# Editing an antibody Fv against YhcF

## The starting interface

The starting design was an antibody Fv set against YhcF, a GntR-family transcriptional regulator from Ignavigranum ruoffiae. All structures and outcomes here were predicted by computation, and none was tested experimentally.

Target: MKFDAQIPIYQQLIHQFKLAFVRGAYQPGASLPSRREIAQQLKINPNTVQKAFKEMEEQALIVTQANVPSQLTTDPERLAQLREEMVGQAVSQFVKEIRAMHISRQEAIEYLNKAEWSESVDDQD

Starting design: VH: EVQLVESGGGLVQPGGSLRLSCAASGFIVRSRVIHWVRQAPGKGLEWVAGIDAYKGYTYYADSVKGRFTISADTSKNTAYLQMNSLRAEDTAVYYCARKNYANKNVKMYWGQGTLVTVSS VL: DIQMTQSPSSLSASVGDRVTITCRASQDIRDYLAWYQQKPGKAPKLLISWADRLSSGVPSRFSGSGSGTDFTLTISSLQPEDFATYYCQQWQDIPYTFGQGTKVEIK

The predicted pose of the binder on its target:
Amino acid sequence: MKFDAQIPIYQQLIHQFKLAFVRGAYQPGASLPSRREIAQQLKINPNTVQKAFKEMEEQALIVTQANVPSQLTTDPERLAQLREEMVGQAVSQFVKEIRAMHISRQEAIEYLNKAEWSESVDDQD
Amino acid sequence: EVQLVESGGGLVQPGGSLRLSCAASGFIVRSRVIHWVRQAPGKGLEWVAGIDAYKGYTYYADSVKGRFTISADTSKNTAYLQMNSLRAEDTAVYYCARKNYANKNVKMYWGQGTLVTVSS
Amino acid sequence: DIQMTQSPSSLSASVGDRVTITCRASQDIRDYLAWYQQKPGKAPKLLISWADRLSSGVPSRFSGSGSGTDFTLTISSLQPEDFATYYCQQWQDIPYTFGQGTKVEIK
Repeated sequence: MKFDAQIPIYQQLIHQFKLAFVRGAYQPGASLPSRREIAQQLKINPNTVQKAFKEMEEQALIVTQANVPSQLTTDPERLAQLREEMVGQAVSQFVKEIRAMHISRQEAIEYLNKAEWSESVDDQD
Repeated sequence: EVQLVESGGGLVQPGGSLRLSCAASGFIVRSRVIHWVRQAPGKGLEWVAGIDAYKGYTYYADSVKGRFTISADTSKNTAYLQMNSLRAEDTAVYYCARKNYANKNVKMYWGQGTLVTVSS
Repeated sequence: DIQMTQSPSSLSASVGDRVTITCRASQDIRDYLAWYQQKPGKAPKLLISWADRLSSGVPSRFSGSGSGTDFTLTISSLQPEDFATYYCQQWQDIPYTFGQGTKVEIK
């Protein structure tokens, strides 16, 4: 995993877990890797991983219990809201950039309708 | 502003059918889980059904399984509860509801309810 | 299904009294417990989530405690607007069952 130096590592870790949760890489109630395993594998400070886990727990995304690994929430409604939040963040960033180029809503929709939905191809025209 | 408005309640005979609607505004129904909760006159609350329209998952209480079907129409931003083989014990006010999380600070949104009466 | 048992089913109290309502789950639900207030003819109002987290706009005289199977809702000093029926609901597993309710009446 490659970290952006301008963003706190714990926030980037939370973002990657959120993507994994939305993609279904963890089933509801599934155990996450331990904080120590993550810190060792990513070669980062264990306190950074702990901060990420603490914030995810406060966001009701994970459940922590004594002497067991942290688990993804079983709450389908929390997971549905996470998906909406992640999509909304992406849309908000898109709209911000499009508006900075003085592109109208209708033009933006036309660009989206024409856009390649594959990550492997840039438009070469 | 988030709003939920139920409709479609009324009087129906035992064995009959009725479809309830939960019209949503201020959010996209497909993006959230919508719940139905009912309350028989003078009785407590009973969770009935839920839908995650994005995933296509539906959930039912045992008391209604096989008789009720929850669905959503994304184009109308509306969830539905199709109630078949109705019984006297299905007589209730039916509410639709959803949750919103701000971290662990939860807020509930409820409709005003729609009365279903099952009587001969 | 997880059964939720409230106690008492009703109680009478005066303004200013401390009121305690309990809720027991038939199995461990961790802190996945909500408390609701309902007045006649109205939709329920969420008071507490996660057993002890007060919802926005709910007066601080309401508090919740417990985890696992035994939970308590406390009203520290009952006010005239608190005469209502109170429900617990578990959020651990579908179906999301409610307790049978506790009616709080004026003495």

Numbering is sequential along each chain. Binder residues are marked VH or VL, and unmarked residues belong to the target.

The Fv sat mainly on the helix running from P76 to E84. VH V33 covered P76 and E77, VH H35 hydrogen-bonded to E77, and VH K99 formed salt bridges with D75 and E77. VH Y101 lay along E77, R78 and Q81, while VH R32 paired with E84 and VH Y54 met R83. VH K104 and the light chain reached the neighbouring stretch from E58 to V63.

Each trial was compared with the parent sequence, meaning the best design up to that point.

## The heavy-chain loops and the flanks of the site

In trial 1, modelling suggested that VH R32→N, VH Y59→T and VL R30→N greatly hindered recognition of the target. The variant could not be placed reliably. Neutral asparagine cannot reproduce the salt bridge from VH R32 to E84, a plausible cause, although the edits were not separated.

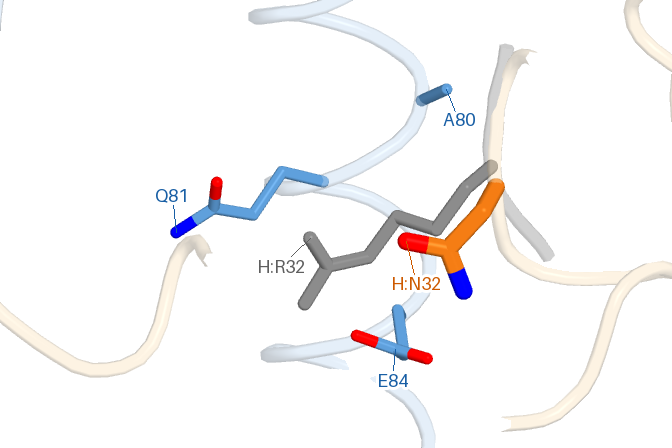
VH R32→N on the parent's pose near A80, Q81 and E84, with the old side chain gray, the new one orange and target residues blue. Only one of the repeated predictions is pictured each time, with dashes for its possible hydrogen bonds; the discussion ignores those that don't recur across predictions.

Trial 2 evaluated VH R30→Y, VH Y54→K and VL R53→Y, and this binder was predicted to bind more weakly than the parent sequence. Its placement was uncertain. Lysine replaced a ring resting against R83 with a like charge, which may have been repelled.

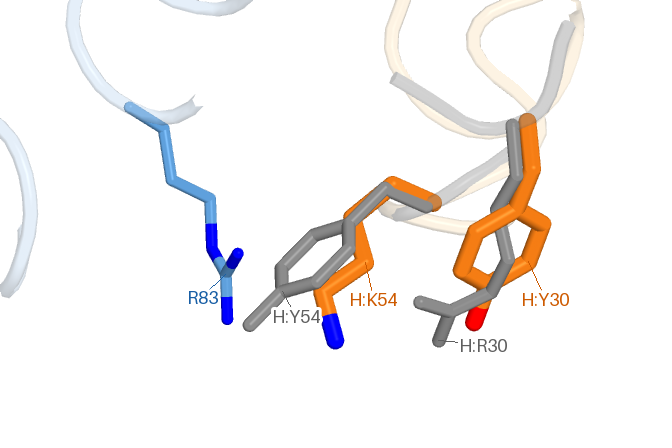
VH Y54→K and VH R30→Y, shown with R83.

In trial 3, swapping in VH V33→F, VH N103→R and VH K104→G greatly boosted predicted binding, and all were carried forward. VH F33 covered P76 and E77 with a larger hydrophobic surface. Where asparagine had met Q59, VH R103 formed salt bridges with E55 and E58. VH G104 gave up side-chain packing but kept the backbone hydrogen bond to E58. Together these gains apparently outweighed the loss of the salt bridge from VH K99 to D75.

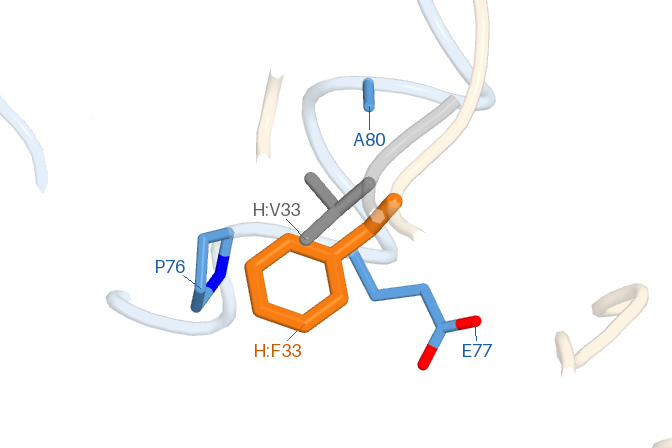
VH V33→F beside P76, E77 and A80.

In trial 4, the computed affinity of the VH Y54→F, VH R98→Q and VL Y96→M variant declined sharply. Phenylalanine still lay against R83, and the other edited positions had made only marginal contact. VH K99 lost a backbone hydrogen bond to E77, while VL W91 gained a hydrogen bond to D75. These small shifts did not readily explain the decline.

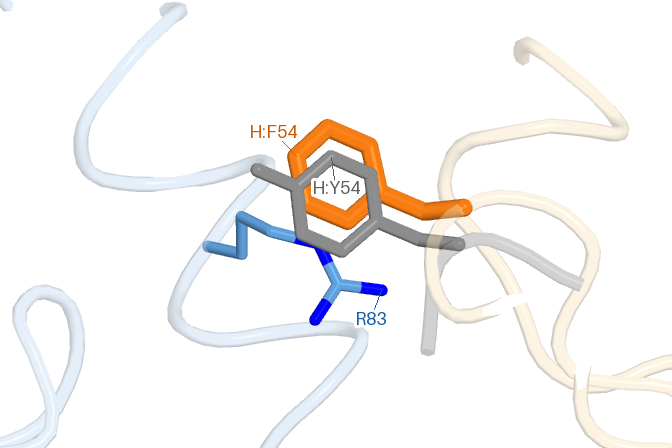
VH Y54→F beside R83.

In trial 5, VH F27→L, VH Y59→F and VL R30→K were predicted to lose heavily to the parent sequence. No dependable complex emerged, despite the conservative chemistry. Only VL R30 had made firm contact, with V63, so the cause remained unclear.

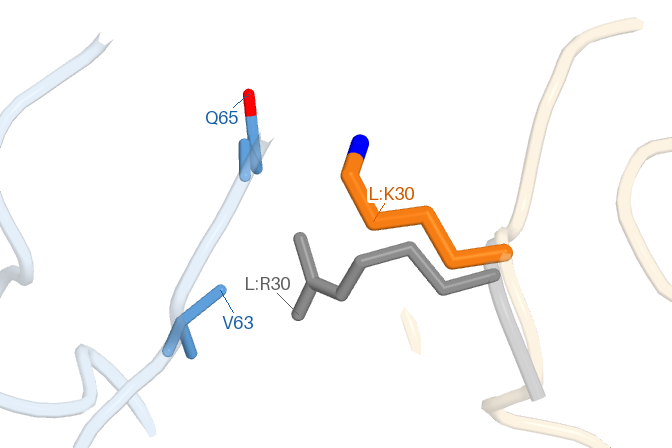
VL R30→K on the parent's pose, near V63 and Q65.

## The face of the P76–E84 helix

In trial 6, modelled binding dropped steeply given VH D52→P, VH Y54→G and VH N100→D. The binding geometry was left unresolved. Glycine removed the ring beside R83, proline may have distorted CDR-H2, and aspartate added negative charge near an acidic surface.

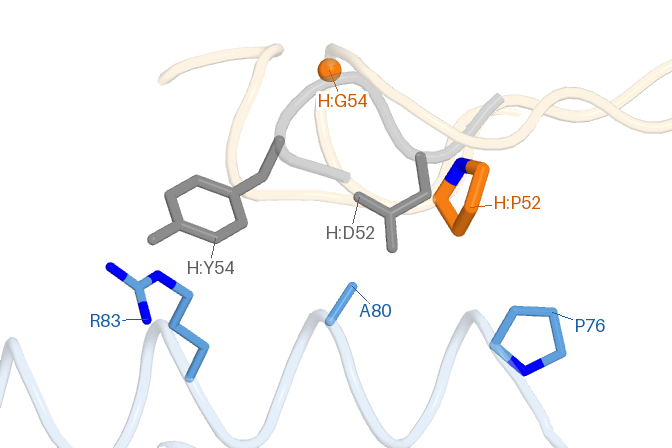
VH D52→P and VH Y54→G on the parent's pose, with P76, A80 and R83.

In trial 7, the model suggested that VH I28→L and VH D52→Y enhanced recognition, and both entered the parent sequence. Aspartate had only skimmed P76 and A80, whereas VH Y52 settled against A80, as did VH F33. Aromatic rings probably suited this small nonpolar patch better than a carboxylate. VH L28 remained peripheral. Elsewhere, VL Y96 gained a hydrogen bond to E77, VH K99 lost its backbone bond to that residue, and VL R30 left V63.

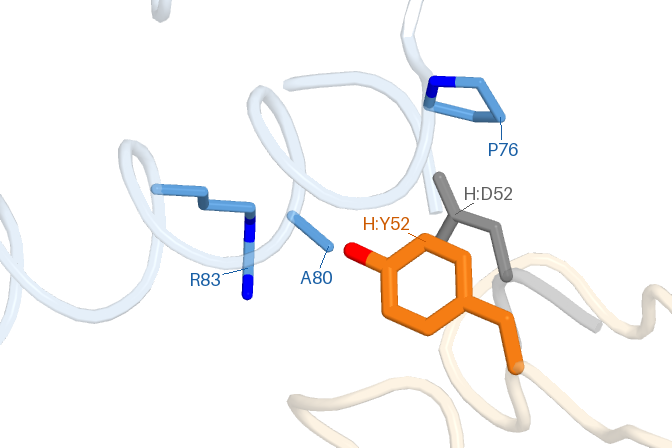
VH D52→Y with P76, A80 and R83.

Trial 8 evaluated VH S31→V, VH F33→S and VH Y101→F, giving far weaker predicted binding. The model found no convincing arrangement. Serine removed the ring over P76, E77 and A80, and phenylalanine lacked the hydroxyl with which VH Y101 could bond to D75. Either loss may have mattered.

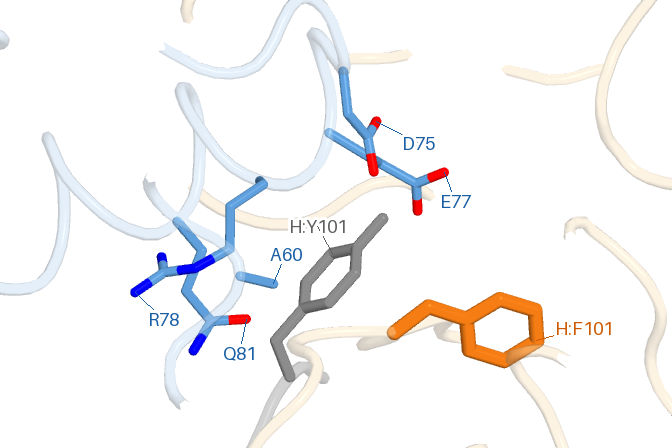
VH Y101→F on the parent's pose, among D75, E77, R78 and Q81.

In trial 9, introducing VH F33→I and VL Q92→K impaired predicted binding. Isoleucine still covered P76 and E77 but fell short of A80, and VL Y96 lost its hydrogen bond to E77. VL K92 merely brushed T74, so the reduced coverage at VH 33 seemed the likelier cause.

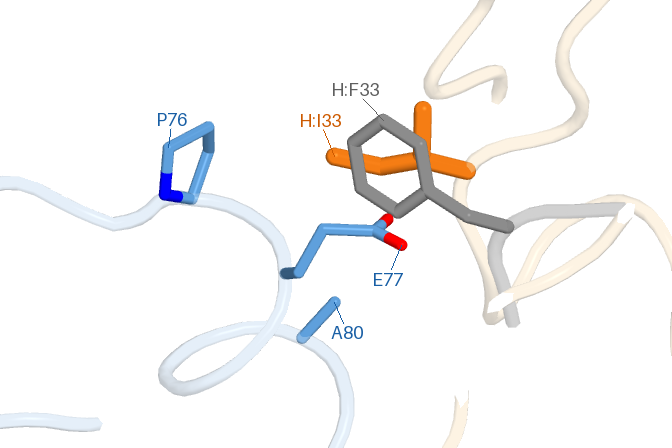
VH F33→I beside P76, E77 and A80.

## The CDR3 loops and their surroundings

In trial 10, the computed affinity of the VH A102→L, VL Q92→K and VL P95→E variant improved, making it the parent sequence. Leucine, like alanine, only grazed E58, and neither light-chain position held steady contact. However, VL I94 now leaned on P76 and E77, and VL R30 returned to V63. The benefit was probably indirect, perhaps from reshaping CDR-L3 by removing proline.

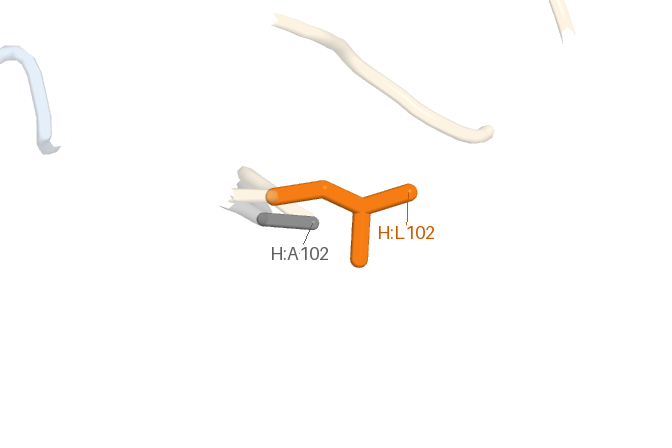
VH A102→L, with no target residue close enough to draw.

In trial 11, VH Y54→G, VH N100→H and VH V106→I were predicted roughly to tie with the parent sequence and were not retained. Glycine gave up both packing and a hydrogen bond with R83, while histidine made firmer contact with Q81 than asparagine had. VH 106 stayed clear of the target. Either the changes offset each other or the R83 contact contributed little in this background.

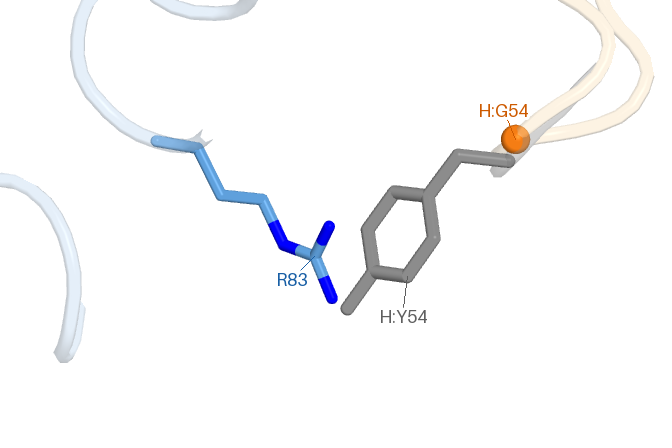
VH Y54→G near R83.

In trial 12, modelled binding fell sharply given VH S31→Y, VH K99→G and VH N100→S. Tyrosine added contact with R83 and E84, and serine remained marginal. Glycine, however, left only a backbone hydrogen bond to E77 in place of a salt bridge. VH R32 also lost its salt bridge to E84, VH Y54 lost its hydrogen bond to R83, and VH Y101 exchanged E77 for A60. The added packing apparently could not replace those interactions.

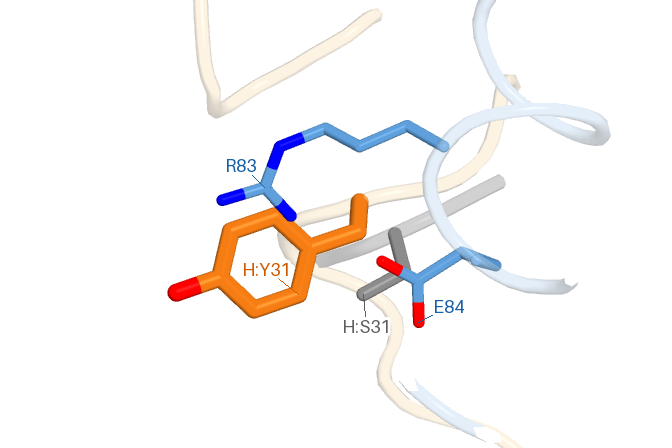
VH S31→Y beside R83 and E84.

In trial 13, modelling suggested that VH F27→D, VH Y54→D and VH Y101→K severely hindered recognition. The complex could not be modelled with confidence. Although lysine might seem suited to D75 and E77, it lacks tyrosine's flat surface and would lie near positively charged R78. The aspartates removed further rings, leaving the cause ambiguous.

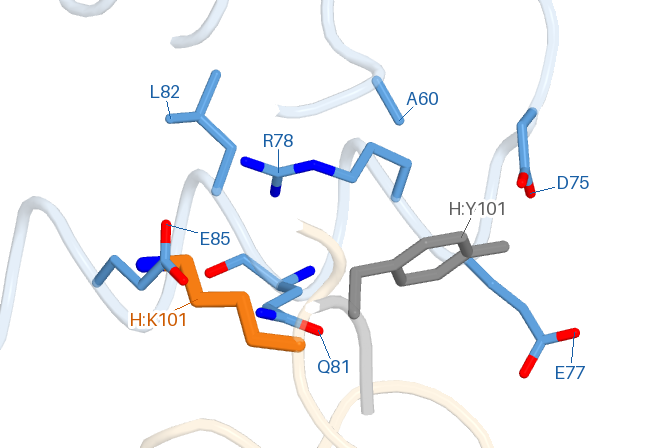
VH Y101→K on the parent's pose, near D75, E77, R78 and Q81.

Trial 14 evaluated VH Y101→I, VL R30→K and VL Y32→T, and this binder was expected to bind much more weakly. Isoleucine kept contact with R78 and the backbone hydrogen bond to Q81, but lost the D75 hydrogen bond and the packing against E77 and Q81. Both light-chain positions withdrew from V63, and VL R53 lost a salt bridge to E58. The losses plausibly added up.

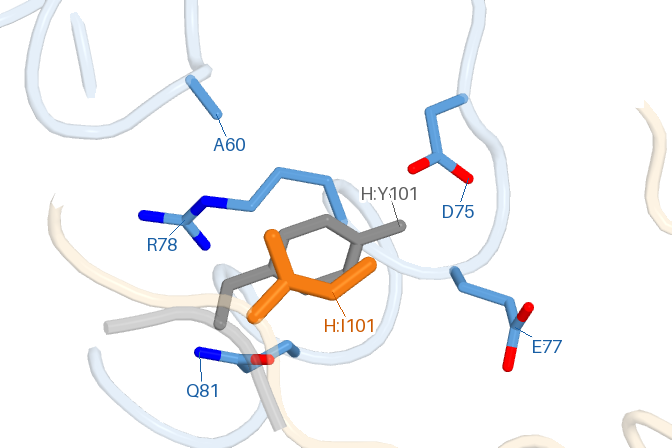
VH Y101→I among D75, E77, R78 and Q81.

In trial 15, swapping in VH R103→S, VL R53→L and VL Y96→G greatly impaired predicted binding. The edits removed, respectively, salt bridges to E55 and E58 and a hydrogen bond to E77, and VL R30 slipped off V63. Each replacement left a glutamate without a former partner, which probably explained the decline.

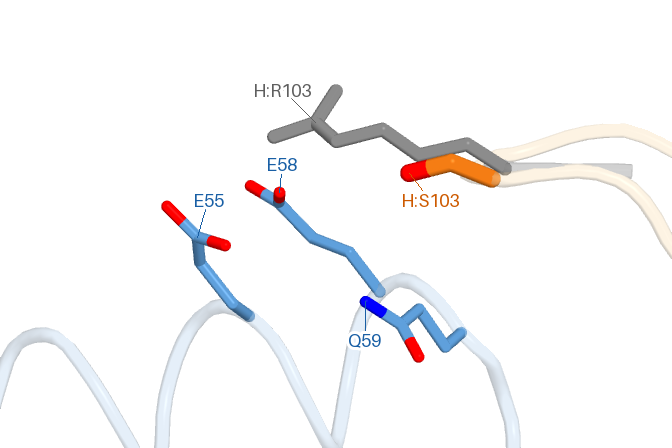
VH R103→S near E55, E58 and Q59.

## What the target favors

The best design came from trial 10 and combined the edits of trials 3, 7 and 10. It had a confidently modelled interface and far stronger predicted binding than the start.

Final design: VH: EVQLVESGGGLVQPGGSLRLSCAASGFLVRSRFIHWVRQAPGKGLEWVAGIYAYKGYTYYADSVKGRFTISADTSKNTAYLQMNSLRAEDTAVYYCARKNYLRGNVKMYWGQGTLVTVSS VL: DIQMTQSPSSLSASVGDRVTITCRASQDIRDYLAWYQQKPGKAPKLLISWADRLSSGVPSRFSGSGSGTDFTLTISSLQPEDFATYYCQQWKDIEYTFGQGTKVEIK

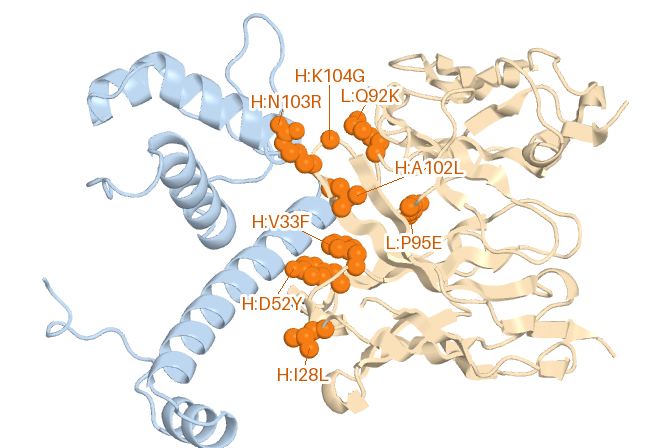
The final complex, with the target pale blue, the binder pale orange and side chains differing from the start as orange spheres.

Because edits came in groups, individual contributions remained inferences. The predictions favored positive side chains facing the target's glutamates: VH R32 at E84, VH K99 at E77, VH R103 at E55 and VL R53 at E58. VH H35 and VL Y96 added hydrogen bonds to E77, while glycine sufficed at VH 104 for backbone pairing with E58.

They also favored aromatic rings along the helix, with VH F33 and VH Y52 around A80 and VH Y101 spanning D75 to Q81. VL I94, VL W50 and VL R30 extended the packing to P76, A60 and V63. The ring at VH 54 appeared less essential.

The predictions argued against neutralizing the basic residues, shrinking VH F33 or replacing VH Y101, even with phenylalanine.